# Side chains at the interface of a minibinder and an Asp23/Gls24 protein

The target was an Asp23/Gls24 family envelope stress response protein from Entomoplasmatales.

Target sequence: MNTIDKSVIKVIKDAIVTVPGVVSFSNFNADSYDEIATNDINNAIEFTNTDNITRFRIHVIILSGVNIKDVIKEIQIRVKYELEKISKFTMKYMVDVVVDDLA

Starting binder: NLKKKKLSIKELRKLQRKYLRKANEGFGEELIELLAELFQILLFNVKKAKSEEEKKEILKIFDEVKDVEESFVDEKDKKAHDKIIEEIEKYR

Every gain, loss and tie described here, like every structure, was a computational estimate rather than a measurement.

## The facing sides of helices 1 and 3

The first candidate carried E64Q, on binder helix 3, and its predicted engagement of the target improved greatly over the start. Like the glutamate, Gln64 hydrogen-bonded to target Ser64 and lay against target Leu102. Elsewhere, binder Ser71 gained contact with target Asn67, and binder Phe72 with target Ile72. A neutral amide probably suited this spot because it kept the hydrogen bond without holding a charge beside a leucine. This became the best design so far.

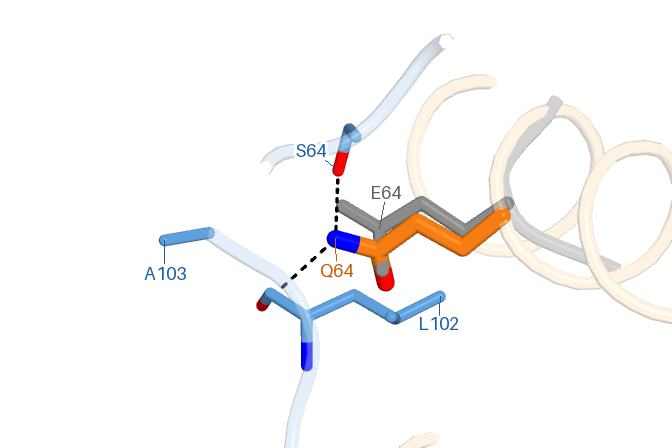
E64Q, with the old side chain in gray, the new one in orange, and target Ser64, Leu102 and Ala103 in blue. Dashes in these pictures mark polar contacts in a single prediction; some don't hold up in repeat predictions, and the text doesn't count them.

The binder bearing F72V was predicted to fall far short of the best design so far. Its helix 3 phenylalanine had rested against target Ile68, Lys69 and Ile72, whereas the valine variant could not be placed reliably. A short, branched side chain presumably could not span that largely nonpolar surface.

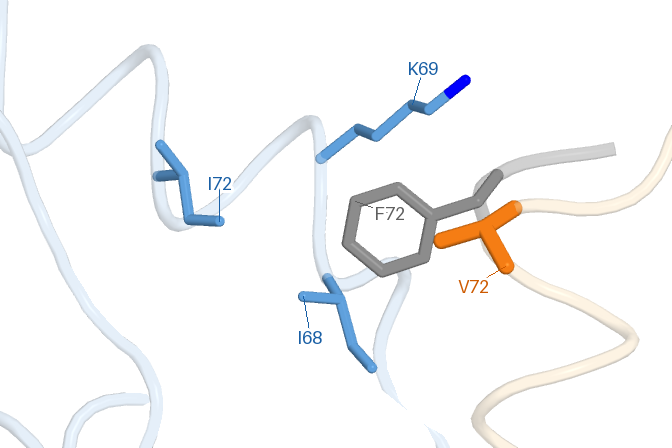
F72V beside target Ile68, Lys69 and Ile72.

Where L20K was made, on helix 1, predicted affinity dropped steeply. Binder Leu20 had nestled against target Val99, Asp101 and Leu102, and with lysine no dependable complex emerged. Despite the nearby aspartate, placing a charge among nonpolar side chains probably cost too much.

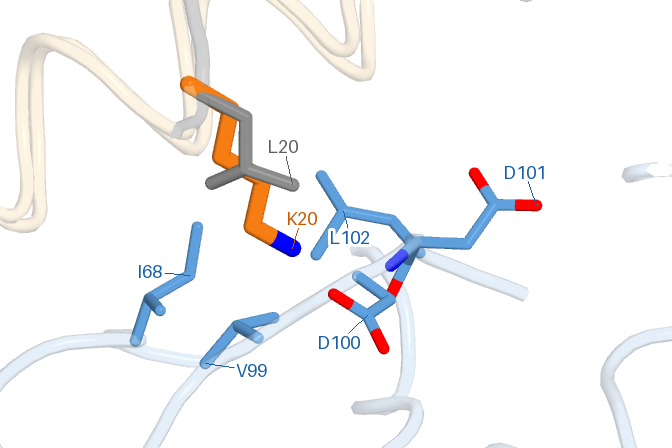
L20K laid onto the earlier design's pose, with target Ile68 and Val99 through Leu102.

With F72M, the binder was expected to bind far less readily. No trustworthy arrangement replaced the ring's contacts with target Ile68, Lys69 and Ile72. Methionine is hydrophobic and longer than valine, so the two results suggested a need for phenylalanine's broad, rigid face.

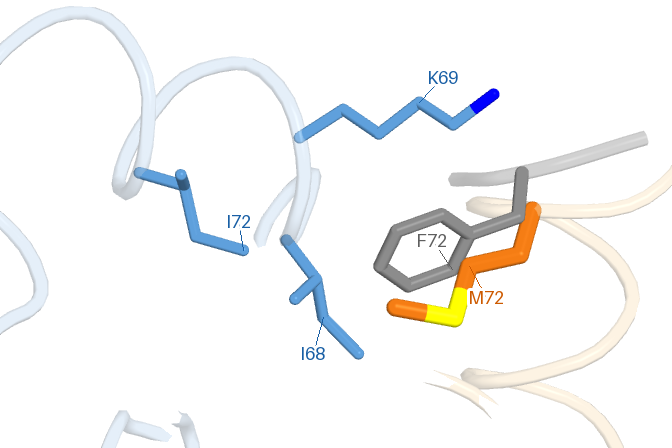
F72M beside target Ile68, Lys69 and Ile72.

For N24W, on helix 1, the computed verdict was much worse. Binder Asn24 had hydrogen-bonded to the target backbone at Val97 and Val99. Tryptophan traded those bonds for packing against target Ile72, Val97 and Val98. Binder Arg21 lost its contact with target Val98 and its proximity to the like-charged target Arg57, while binder Ser71 left target Asn67. Bulk apparently could not replace hydrogen bonding to this strand.

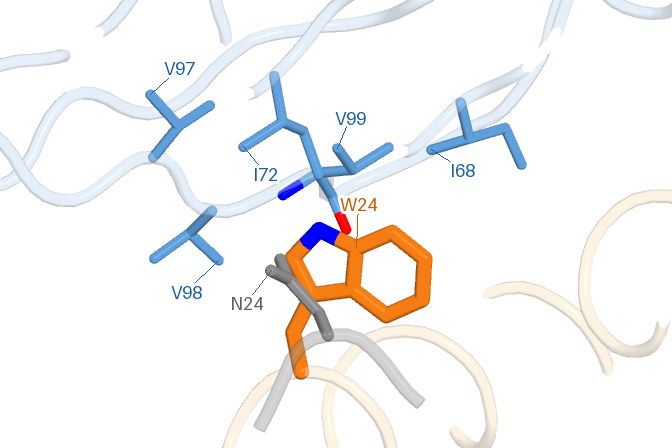
N24W among target Ile68, Ile72, Val97, Val98 and Val99.

The effect of N24D was a large reduction in predicted engagement. Aspartate kept the backbone bond to target Val99 but not the one to Val97, and binder Ser71 again lost target Asn67. Since the size hardly changed, the likely trouble was chemical: a carboxylate cannot donate a hydrogen bond and is costly to strip of water.

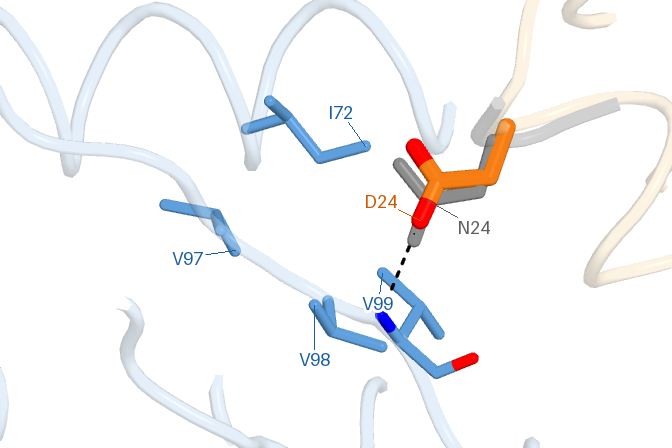
N24D near target Ile72, Val97, Val98 and Val99.

The candidate carrying L20F fell well behind the best design so far in the predictions. Leucine had fitted against target Val99, Asp101 and Leu102, but phenylalanine left the binder's placement uncertain. Being hydrophobic was evidently not enough, perhaps because the ring was too large for the space.

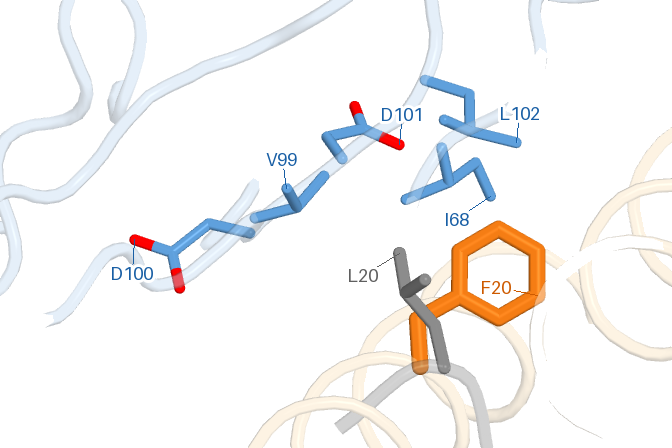
L20F with target Ile68 and Val99 through Leu102.

## Helix 2

Once L35Y was made, modelled affinity fell sharply. Neither leucine nor tyrosine at this binder position touched the target consistently, so the contacts did not explain the result. A larger, more polar side chain may have disturbed the binder's own packing.

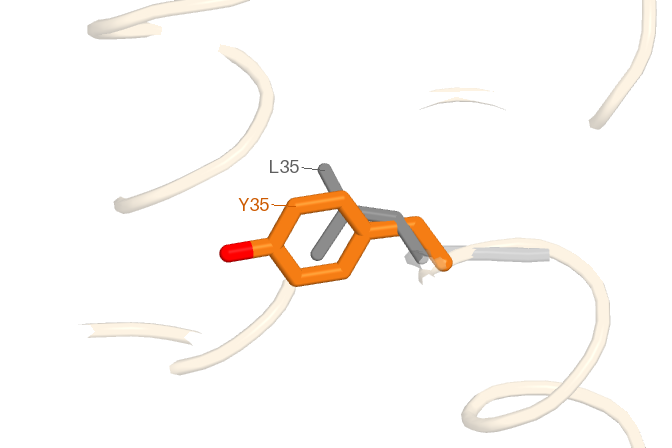
L35Y, with no target residue close enough to be drawn.

## Along the target's loops

Given D67P, on helix 3, the binder was predicted to engage much less readily. Its Asp67 had hydrogen-bonded to the backbone of target Gly65, and the proline variant had no convincing bound position. Proline's side chain cannot make that bond, and it may also have distorted the helix.

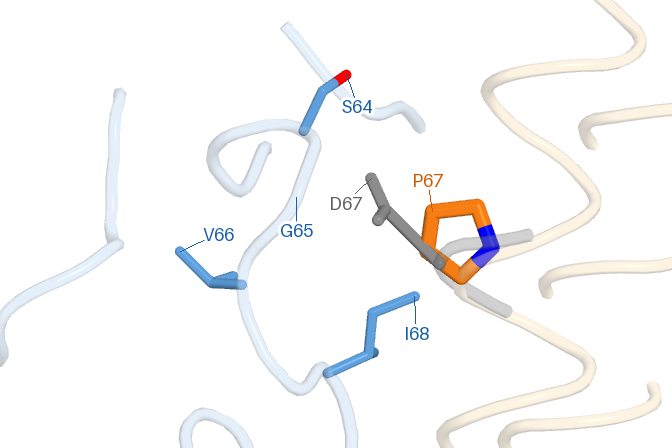
D67P beside target Ser64, Gly65, Val66 and Ile68.

On E70H, the computed call was no real difference. Glutamate and histidine alike only grazed target Asn67 from helix 3, which suggested a peripheral position. Binder Phe72 lost its contact with target Ile72 at no evident cost. The edit was not kept.

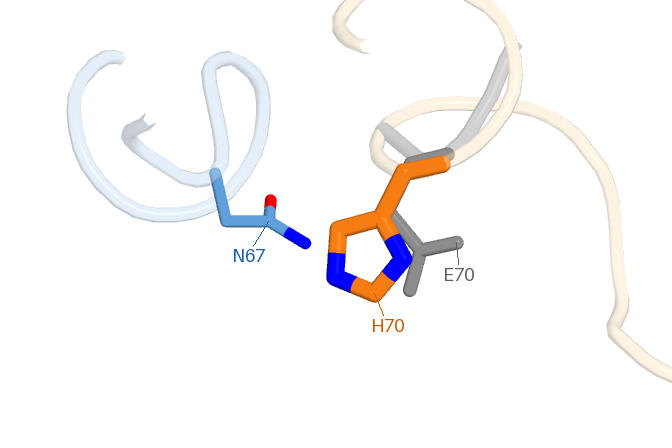
E70H beside target Asn67.

Predicted engagement was greatly reduced by L20R. In place of leucine's fit against target Val99, Asp101 and Leu102, there was again no reliable complex. Together with lysine and phenylalanine, arginine pointed to a site suited to an uncharged side chain of moderate size.

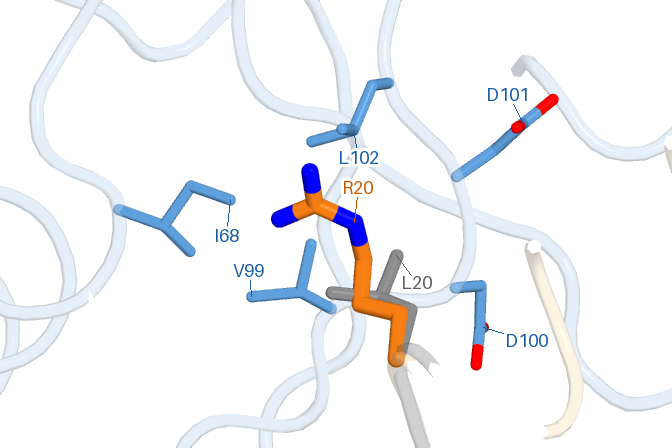
L20R laid onto the earlier design's pose, with target Ile68 and Val99 through Leu102.

The binder bearing Q16K was predicted to outperform the best design so far. On helix 1, Gln16 had only brushed target Asp101, whereas lysine formed a salt bridge with it. Binder Arg17 gave up its own bridge to that aspartate, and binder Phe72 lost contact with target Ile72. Extra positive charge beside this acidic loop plausibly outweighed those losses. Q16K was carried forward with E64Q.

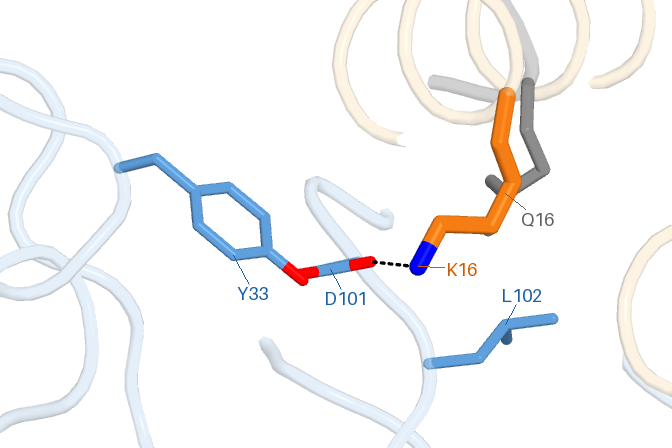
Q16K with target Tyr33, Asp101 and Leu102.

## The edge of the target's strand

Where N24Q was made, predicted affinity climbed. Asparagine had bonded to the backbone of target Val97 and Val99. Glutamine kept the Val99 bond and added packing against target Ile72 and Val99. Binder Arg17 regained its bridge to target Asp101 and bonded to the backbone of target Tyr33, while binder Ser71 lost target Asn67.

The Val97 bond was therefore dispensable. What seemed to matter was a neutral amide reaching target Val99, with glutamine's extra methylene supplying nonpolar contact. N24Q joined the best design so far.

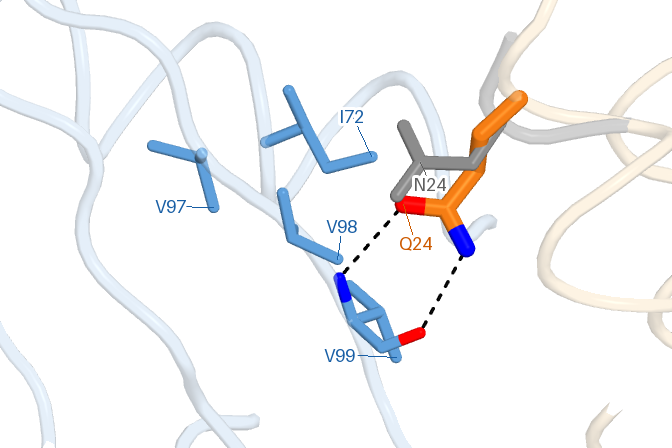
N24Q near target Ile72, Val97, Val98 and Val99.

## Around target Tyr33, Ile68 and Asp101

With K14A, the binder was expected to bind about as before. On helix 1, Lys14 had leaned on target Tyr33. Alanine made no lasting contact, and binder Arg17 lost its bond to that tyrosine's backbone. Neither interaction appeared to contribute much, and lysine stayed.

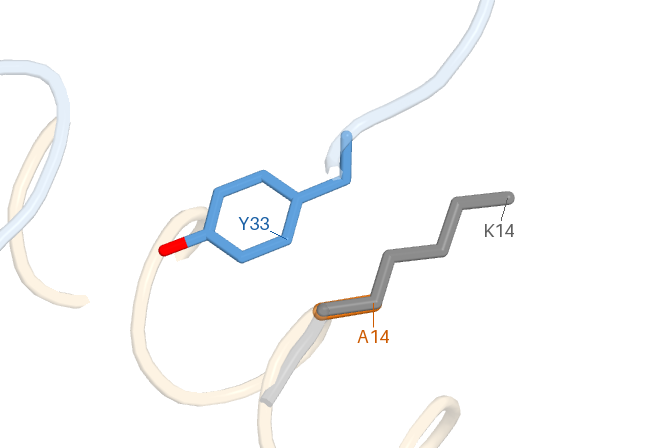
K14A beside target Tyr33.

For S71V, on helix 3, the prediction was far worse. Serine had both touched target Ile68 and hydrogen-bonded to its backbone. Valine lay against target Ile68 and Lys69 but had no hydroxyl for the bond, and binder Gln24 lost contact with target Ile72. Covering a backbone group without giving it a partner was a likely cost.

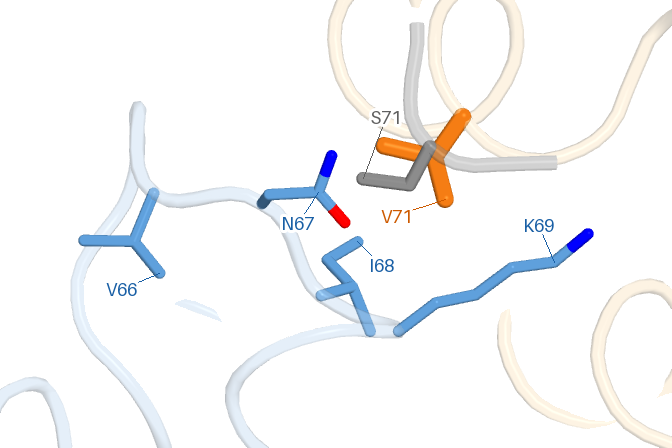
S71V with target Val66, Asn67, Ile68 and Lys69.

K16M left predicted engagement comparable to that of the best design so far. Methionine gave up lysine's salt bridge and merely skimmed target Asp101 and Leu102, but binder Arg13 now paired with Asp101. That substitute may have covered the loss, suggesting that the charge could come from different positions on helix 1. Lys16 was retained.

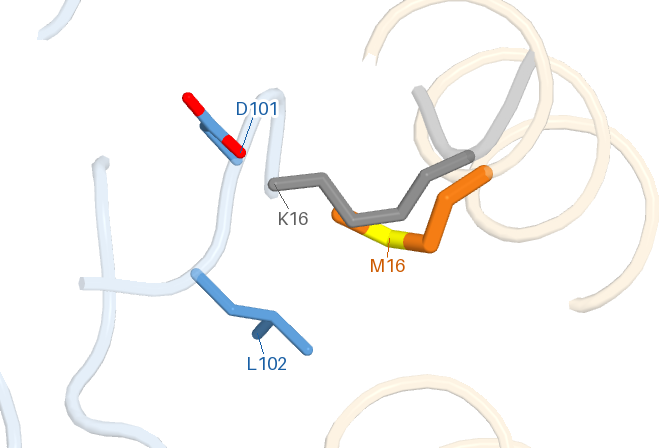
K16M beside target Asp101 and Leu102.

The candidate carrying S71M was computed to underperform the best design so far by a wide margin. Methionine contacted target Asn67, Ile68 and Lys69, with a backbone hydrogen bond to Lys69, and binder Arg17 reached target Ile36. Yet serine's bond to target Ile68 vanished, as did binder Gln24's contact with target Ile72. As with valine, added packing apparently could not make up for a small, well-placed hydroxyl.

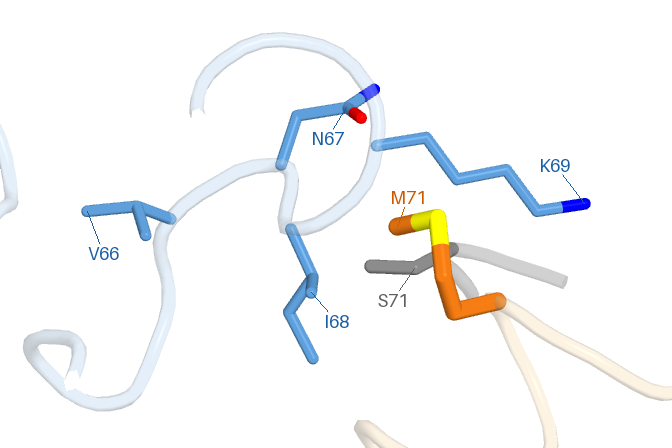
S71M with target Val66, Asn67, Ile68 and Lys69.

Where K14E was made, predicted affinity was essentially preserved. Glutamate did not keep lysine's contact with target Tyr33, and binder Arg17 again lost its backbone bond there. Even a reversed charge seemed tolerable at this position, but the edit was not carried forward.

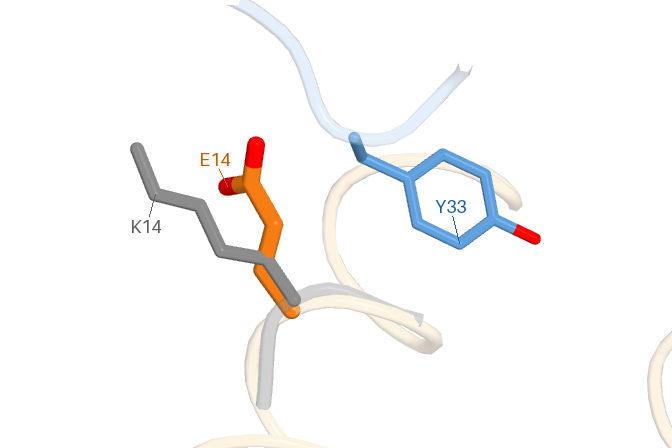
K14E beside target Tyr33.

## The whole interface

The best design overall was E64Q+Q16K+N24Q, predicted to be far better than the start and to form a well-defined interface.

Final binder: NLKKKKLSIKELRKLKRKYLRKAQEGFGEELIELLAELFQILLFNVKKAKSEEEKKEILKIFDQVKDVEESFVDEKDKKAHDKIIEEIEKYR

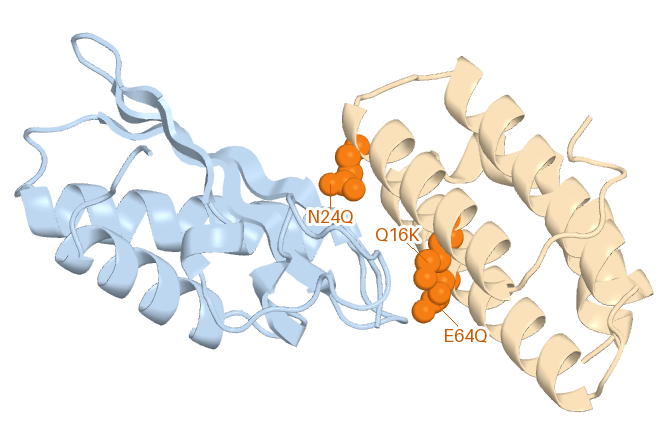
The final complex, with the target in pale blue, the binder in pale orange, and the side chains of E64Q+Q16K+N24Q as orange spheres.

So what did this target want from a binder? For packing, the predictions favored particular hydrophobic shapes: binder Leu20 against target Val99 and Leu102, and binder Phe72 against target Ile68 and Lys69. They also favored polar side chains that bonded to the target's backbone, with binder Gln24 reaching target Val99, binder Asp67 reaching target Gly65, and binder Ser71 reaching target Ile68. Neutral glutamine was preferred to glutamate at binder position 64, and positive charge on helix 1 suited target Asp101. Binder positions 14 and 70 tolerated the edits tried.

On the binder, the predictions argued against charge or an aromatic ring at position 20, losing the ring at 72, an acid or a bulky ring at 24, and trading the hydroxyl at 71 for hydrophobic bulk. They also disfavored proline at 67 and, away from any steady target contact, tyrosine at 35.